# Fitting an antibody to the acidic face of a ferredoxin

How can a protein grip a surface crowded with carboxylates, groups that are costly to pull away from water? That is the problem posed by this site on heterocyst ferredoxin from Nostoc sp., where glutamates and aspartates lie among exposed backbone and a few nonpolar side chains.

Target sequence: ASYQVRLINKKQDIDTTIEIDEETTILDGAEENGIELPFSCHSGSCSSCVGKVVEGEVDQSDQIFLDDEQMGKGFALLCVTYPRSNCTIKTHQEPYLA

Starting antibody Fv: VH: QVQLQESGPGLVKPSETLSLTCTVSGFSVGRHDWHWVRQAPGKGLEWLGVIDYQGVTIYNTPFTSRLTISVDTSKNQFSLKLSSVTAADTAVYYCARTQLRWLKHWGQGTLVTVSS VL: EIVLTQSPDFQSVTPKEKVTITCRASQSVGNNLHWYQQKPDQSPKLLIKHATRVLSGIPSRFSGSGSGTDFTLTINSLEAEDAATYYCQQEENGRFTFGQGTKLEIK

Predicted starting complex, target first:
Amino acid sequence: ASYQVRLINKKQDIDTTIEIDEETTILDGAEENGIELPFSCHSGSCSSCVGKVVEGEVDQSDQIFLDDEQMGKGFALLCVTYPRSNCTIKTHQEPYLA
Amino acid sequence: QVQLQESGPGLVKPSETLSLTCTVSGFSVGRHDWHWVRQAPGKGLEWLGVIDYQGVTIYNTPFTSRLTISVDTSKNQFSLKLSSVTAADTAVYYCARTQLRWLKHWGQGTLVTVSS
Amino acid sequence: EIVLTQSPDFQSVTPKEKVTITCRASQSVGNNLHWYQQKPDQSPKLLIKHATRVLSGIPSRFSGSGSGTDFTLTINSLEAEDAATYYCQQEENGRFTFGQGTKLEIK
């Protein structure tokens, strides 16, 4: 299944909705649609790719950097995050990671 | 949609250099890790090596002296050079892209025959 | 270096039968073990990631199990289209290793 994923970031002038397959990461799906999001490790072991899920469901079971509190606040490592519903995600969220 | 397409000569003479190019569309070649995998006729898959997004290469041990993988960001391509080939290098060659710890995107493969 | 050994190398199978293919790693790979299907004259296709996680679009008759060193791919009721060669694969420190392959043919 594919889902509608809204990517937003006011400073980066990003507000667009793209279609991402459930087996495609948010990072990869964005790039396929011409939106290059931050990354470093590609492995879910650093915070360069972090975004924040505002609405909807995702799977980031491959991530190993964020703790439960951070994930509970909606943070997700977009390099290893897959959509599981239509969702809205804030990009470029590393500065807000406490 | 990500697409990978191998290209290059289908016939290479022994002792010469096998040279292949993988043209990438849908992704920026400089942002991902790229692999070459080959398969001799009737045989299994053999991993040759990878070039990561920072340009660091890792080659399978038997190939370390003969194999070069490189990236050309201006053409959105990456390439393989295998020197001093013999008939044992006859195979279908695949380019592929890493997702995490597996190869999610593959080219369709190109047969290279090493023959006089 | 980690060696992946598949069993059997070849199996001739009747449709609707249950098929089990094994992959044994020379040392523990945790769940870093993935399964591919390659039909004749086609590129390999990923079926299962992390030993047990079947990708969307893969028929439900496919499943994976195991962790550590012993892994199994199961096809619960084989169909003619499942005639293919199956490979397991692991990755360690950027190095990829494939098993030697298991070829399934229809009787």

Antibody residues are marked HC (heavy chain) or LC (light chain), and unmarked residues belong to the target. Numbering is sequential along each chain. All structures and binding effects here, however plausible, are computed rather than measured. Each variant is built on, and compared with, the best design so far.

## HC S28K + HC Q54K + HC T98S

What do lysines in CDR-H1 and CDR-H2 do, together with a serine in CDR-H3?

Prediction: Computed binding goes up, and all three mutations are carried forward. HC K28 keeps the serine's backbone hydrogen bond to E31 and reaches E36, adding packing and a salt bridge. HC L100 also gains contact with V80. The other mutated positions make no steady contact before or after, so the new charge pair is the likeliest cause, though it is not isolated.

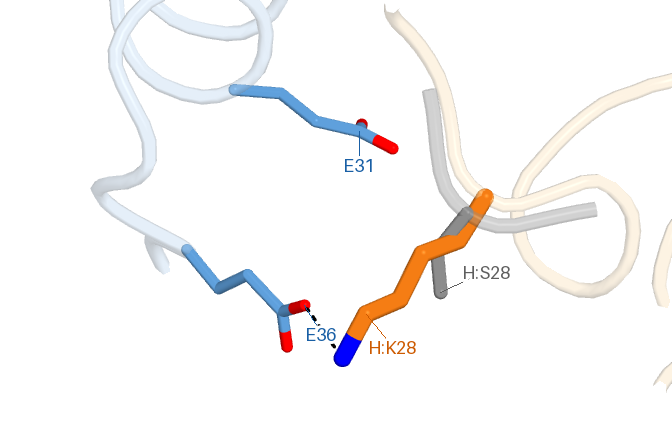
HC S28K beside E31 and E36, with the old side chain gray, the new one orange and target residues blue. Here and below, any dashes link polar atoms that lie close in one sampled model; a bond that most other predictions lack is treated as absent in the text.

## HC R31W + HC L100T + HC K104S

Can tryptophan replace the CDR-H1 arginine while two CDR-H3 side chains shrink?

Prediction: The variant is predicted to be severely damaging. In the best design so far, HC R31 forms salt bridges with E31 and E36, HC L100 rests against S43, D62 and V80, and HC K104 hydrogen-bonds to the E23 backbone. The variant cannot be placed reliably on the target, so blaming the loss of these contacts is an inference.

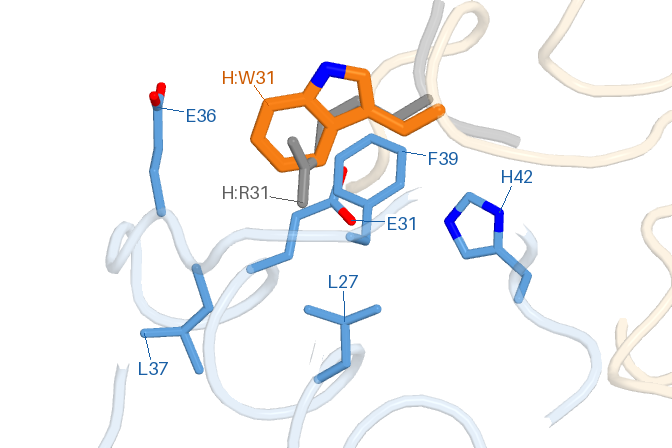
HC R31W with L27, E31, E36, L37, F39 and H42.

## HC K54Q + HC V56T + HC L103F

What if CDR-H2 regains its glutamine and takes a threonine, while CDR-H3 takes a phenylalanine?

Prediction: Computed binding stays about level, and the variant is not kept. None of these positions steadily touches the target in either form. Elsewhere, the HC R31 salt bridge to E36 and the LC H50 hydrogen bond to D62 disappear. The result suggests that HC K54 contributes little to the earlier gain.

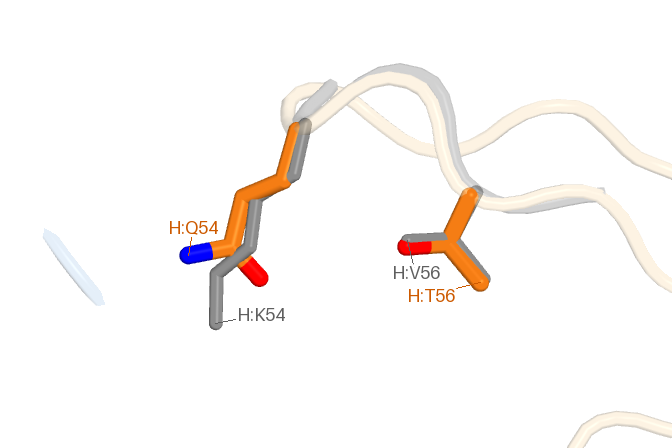
HC K54Q + HC V56T, with no target residue near enough to draw.

## HC H32R + LC L55N

How does the design take a CDR-H1 arginine and a CDR-L2 asparagine?

Prediction: It comes out far behind in the prediction. HC H32 normally lies against E31 and hydrogen-bonds to it, while LC L55 leans on E23. Arginine may be too long for the histidine's place despite its complementary charge, but no trustworthy complex emerges to show which mutation is responsible.

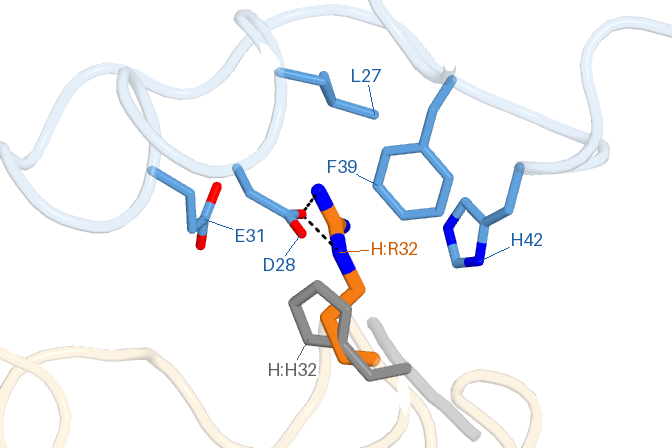
HC H32R with L27, D28, E31, F39 and H42.

## HC G26R + LC K49V

What follows from adding a positive charge to CDR-H1 and removing one from the LC framework?

Prediction: The pair is predicted to be tolerated, with no gain to carry forward. Where glycine only grazes the target, HC R26 hydrogen-bonds to the E32 backbone. LC V49 gives up the lysine's salt bridge, made here with D62, and HC R31 loses its bridge to E36. Gains and losses may cancel.

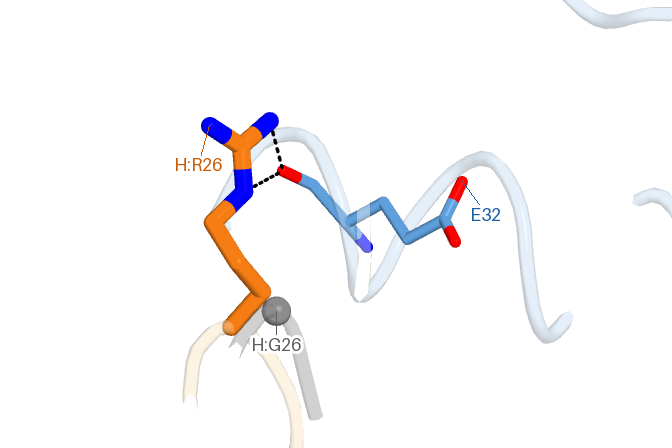
HC G26R beside E32.

## HC Y53H + LC H50R

What about histidine for tyrosine in CDR-H2, with arginine for histidine in CDR-L2?

Prediction: The predicted effect is slightly positive, making this the best design so far. LC R50 turns a hydrogen bond with D62 into a salt bridge. HC H53 no longer packs against S40, but keeps the hydrogen bond to its backbone and the contacts with F39 and H42. Arginine's dependable charge plausibly supplies the small gain, although neither mutation is tested alone.

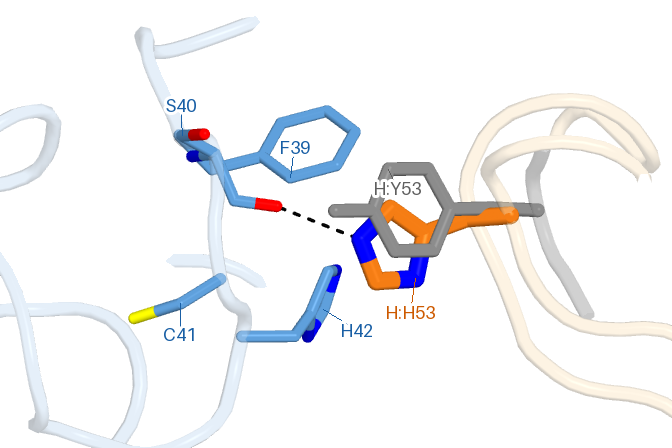
HC Y53H with F39, S40, C41 and H42.

## LC N32Y + LC V54P + LC L55M

Does it matter if CDR-L1 receives a tyrosine and CDR-L2 a proline and a methionine?

Prediction: The predicted effect is about neutral, and the mutations are left behind. LC Y32 only brushes D62, and LC P54 and LC M55 only brush E23, which the leucine contacts more fully. LC S56 gains a hydrogen bond to D21 but loses some contact with E22 and E23. These positions appear peripheral.

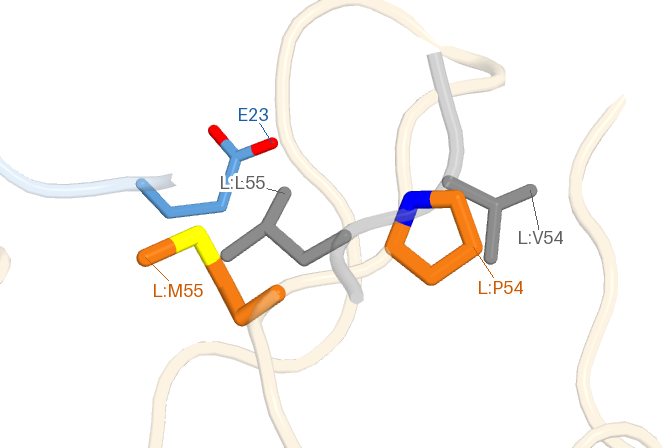
LC L55M + LC V54P beside E23.

## HC F27K + HC R31Y

Suppose CDR-H1 trades a ring for a charge at one position, and a charge for a ring at another?

Prediction: Computed binding goes down sharply. The mutations remove both the HC F27 ring, which lies against helix residues D28, E31 and E32, and the arginine that pairs with E31 and E36. The modelling finds no convincing arrangement for the variant. Since net charge is unchanged, the placement of charge and bulk seems to matter.

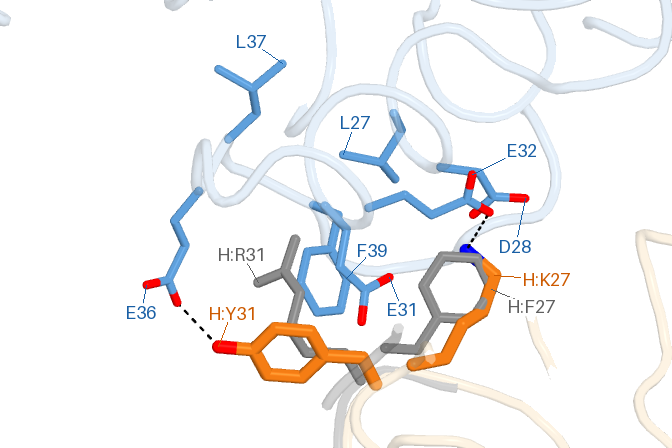
HC R31Y + HC F27K with L27, D28, E31, E32, E36, L37 and F39.

## HC R31F + HC W102N

How does phenylalanine fare in that arginine's place, alongside an asparagine in CDR-H3?

Prediction: This variant comes out behind in the prediction. HC F31 still contacts E36 and F39 and keeps the backbone hydrogen bond to H42. Its ring, however, cannot form the salt bridges or the hydrogen bond to the L37 backbone. HC W102 has only glancing contacts with D62 and Y82 to lose, so the arginine is probably the greater loss.

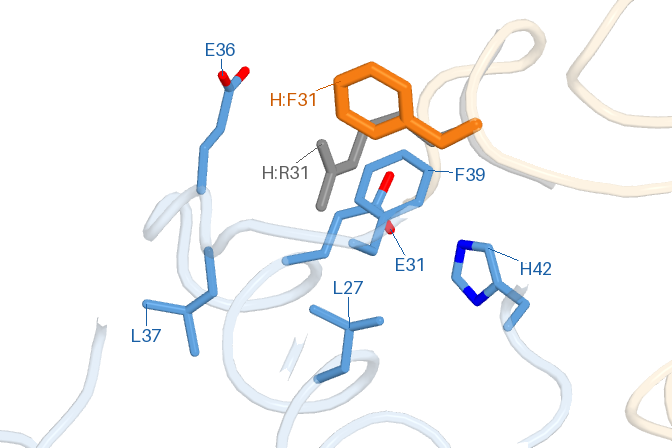
HC R31F with L27, E31, E36, L37, F39 and H42.

## HC R97H + HC K104H

Can histidines stand in for the basic residues at either end of CDR-H3?

Prediction: The predicted effect is negative. The HC R97 salt bridge to D28 and the HC K104 hydrogen bond to the E23 backbone both give way to marginal contact. Histidine is shorter and mostly uncharged at neutral pH, so it probably lacks the reach and charge needed at one or both positions.

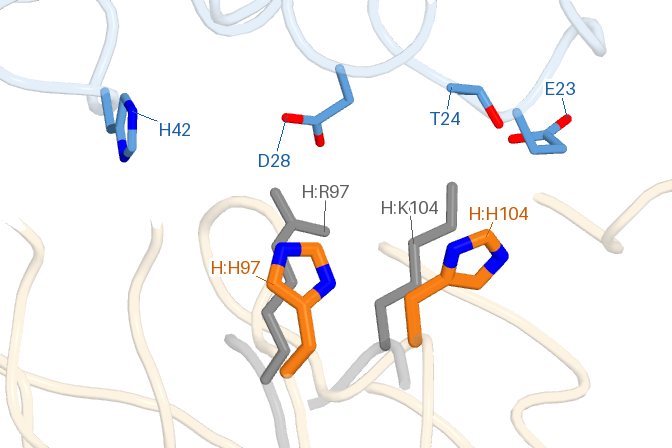
HC K104H + HC R97H with E23, T24, D28 and H42.

## HC Q99E + LC T52S

What happens with a glutamate in CDR-H3 and a serine in CDR-L2?

Prediction: The pair is predicted to be advantageous, and both mutations are kept. HC Q99 hydrogen-bonds to D28 and Y82, whereas HC E99 retains only the bond to Y82 and brings a like charge near D28. LC position 52 has no steady contact either way. The contacts do not explain this gain.

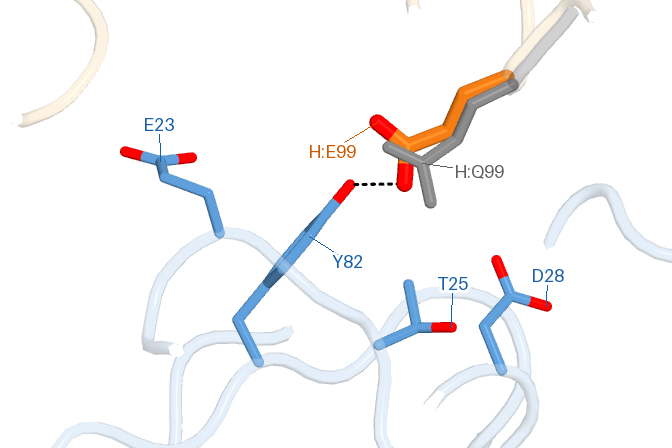
HC Q99E with E23, T25, D28 and Y82.

## HC F27Y + HC L100H + LC R53Y

What do polar rings bring to CDR-H1, CDR-H3 and CDR-L2?

Prediction: The variant comes out about even in the prediction and is not adopted. HC Y27 preserves the helix packing and adds a hydrogen bond to E32. HC H100 stays against V80 and hydrogen-bonds to Y82 and the H42 backbone. LC Y53 exchanges the arginine's links to S61 and D62 for hydrogen bonds to E23 and R84. The new bonds may just offset the lost salt bridge and packing.

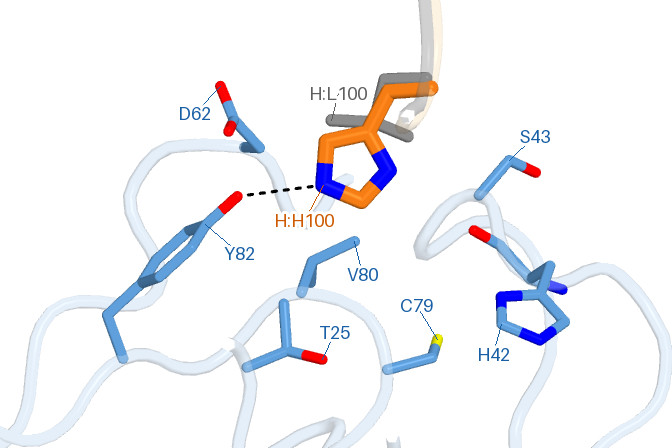
HC L100H with T25, H42, S43, D62, C79, V80 and Y82.

## HC K28S + HC L100N

What if serine returns to CDR-H1 while asparagine replaces the CDR-H3 leucine?

Prediction: Computed binding goes down. HC S28 keeps the backbone hydrogen bond to E31 but loses E36. HC N100 only skims the surface that leucine covers, and LC R53 loses its salt bridge to D62. This fits a useful role for HC K28, though either mutation could account for the drop.

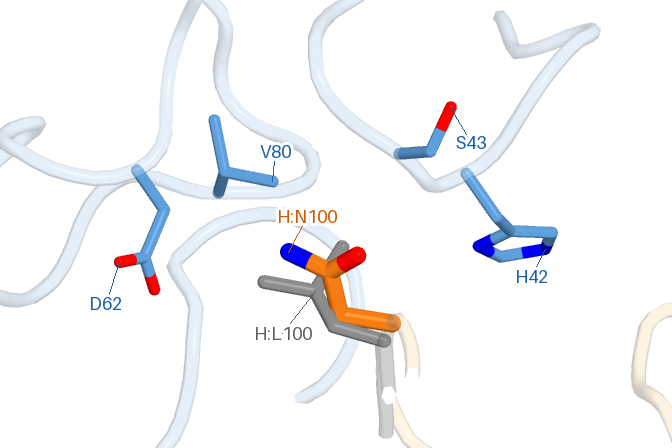
HC L100N with H42, S43, D62 and V80.

## HC F27Y + LC L55K + LC S56R

How do two more positive charges in CDR-L2 combine with the CDR-H1 tyrosine?

Prediction: Computed binding hardly moves, so the best design so far stands. HC Y27 again hydrogen-bonds to E32, and LC K55, like the leucine in this design, scarcely reaches E23. LC R56 replaces serine's hydrogen bond to E22 with a salt bridge but also approaches the target's R84, where repulsion may cancel the benefit.

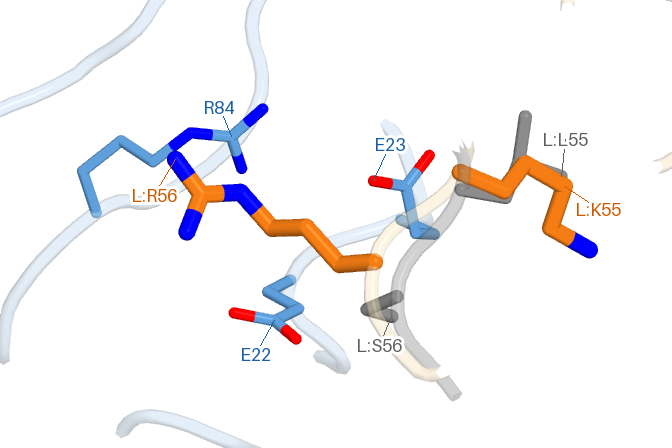
LC S56R + LC L55K with E22, E23 and R84.

## HC R31Y + LC L55V

What does tyrosine do at HC position 31 when its partner is a CDR-L2 valine?

Prediction: The combination is predicted to be damaging. HC Y31 lies against E31, E36 and F39 and hydrogen-bonds to E36, but the salt bridge to E31 and the bonds to L37 and H42 are gone. LC V55 makes fuller contact with E23 than leucine does, which points to the missing arginine as the likelier cause.

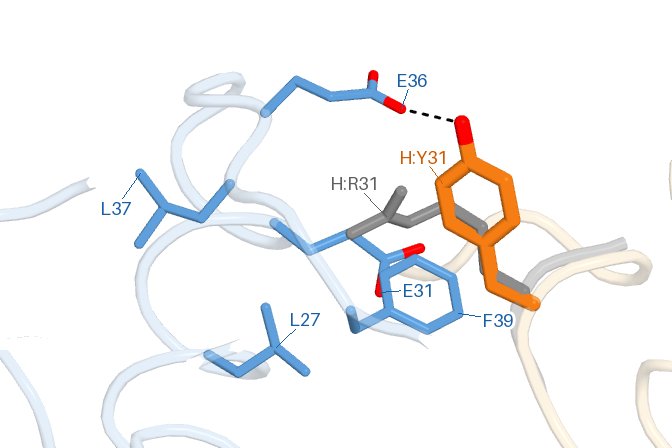
HC R31Y with L27, E31, E36, L37 and F39.

## HC R31I + LC K49Y

And isoleucine at that position, with a tyrosine in the LC framework?

Prediction: The predicted effect is strongly negative. The salt bridges from HC R31 to E31 and from LC K49 to E23 vanish, and the antibody sits differently on the target. HC I31 now meets Q4, N86 and C87, while LC Y49 has no steady partner. Losing both charges may leave too little to favor the original orientation.

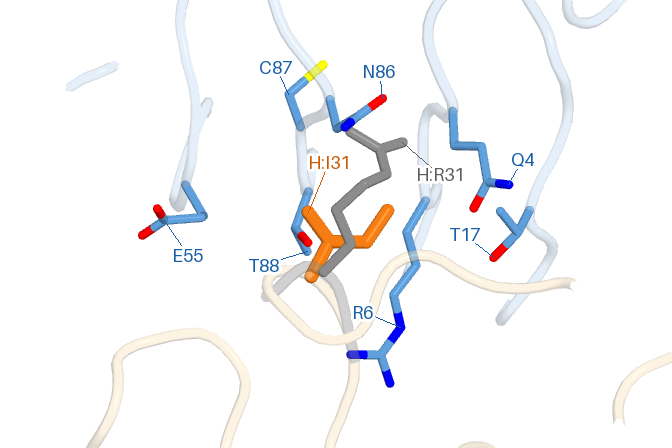
HC R31I with Q4, R6, N86, C87 and T88, the earlier binder superimposed on this variant's pose.

## HC H53V + HC L100Y

What comes of removing a ring from CDR-H2 and adding one to CDR-H3?

Prediction: The design comes out behind in the prediction. HC V53 still touches F39 but cannot make histidine's hydrogen bond to the S40 backbone. HC Y100 gains a bond to the D62 backbone while leaving V80, and LC R53 loses its salt bridge to D62. Any of these losses could contribute.

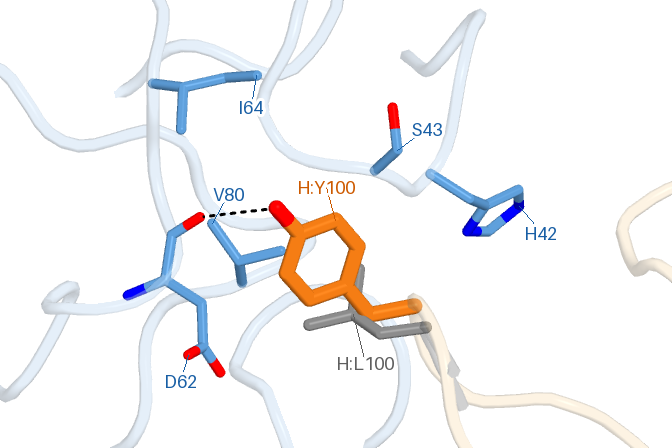
HC L100Y with H42, S43, D62, I64 and V80.

## The resulting design

The best design overall carries HC S28K + HC Y53H + HC Q54K + HC T98S + HC Q99E + LC H50R + LC T52S. It comes out far ahead of the start in the prediction, with moderate confidence in the modelled interface.

Final sequence: VH: QVQLQESGPGLVKPSETLSLTCTVSGFKVGRHDWHWVRQAPGKGLEWLGVIDHKGVTIYNTPFTSRLTISVDTSKNQFSLKLSSVTAADTAVYYCARSELRWLKHWGQGTLVTVSS VL: EIVLTQSPDFQSVTPKEKVTITCRASQSVGNNLHWYQQKPDQSPKLLIKRASRVLSGIPSRFSGSGSGTDFTLTINSLEAEDAATYYCQQEENGRFTFGQGTKLEIK

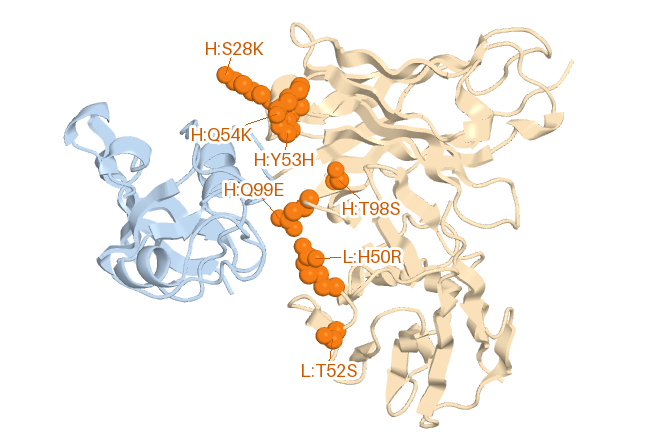
The final complex, with the target pale blue, the binder pale orange and side chains that differ from the start as orange spheres.

## What does this target want from a binder?

The predictions favor long basic side chains with specific acidic partners: HC R31 with E31, HC K28 with E36, HC R97 with D28, and LC R50 and LC R53 with D62. HC R31 has the strongest case, since every variant replacing it falls behind, although none changes it alone. Near E22 and E23, HC K104, LC K49 and LC S56 add polar contacts, and the latter two appear more replaceable.

Around these charges, the predictions favor phenylalanine or tyrosine at HC 27 against the helix, histidine at HC 32 beside E31, and a ring at HC 53 that can hydrogen-bond to the S40 backbone. Leucine or histidine at HC 100 maintains contact with V80. HC E99, bonded to Y82, belongs to a favored pair despite its charge.

They argue against aromatic or aliphatic replacements for HC R31, shortening HC R97 and HC K104 together, and probably arginine at HC 32. Extra positive charge alone is not expected to strengthen binding: it seems to help only where it fits and reaches a carboxylate without meeting a like charge.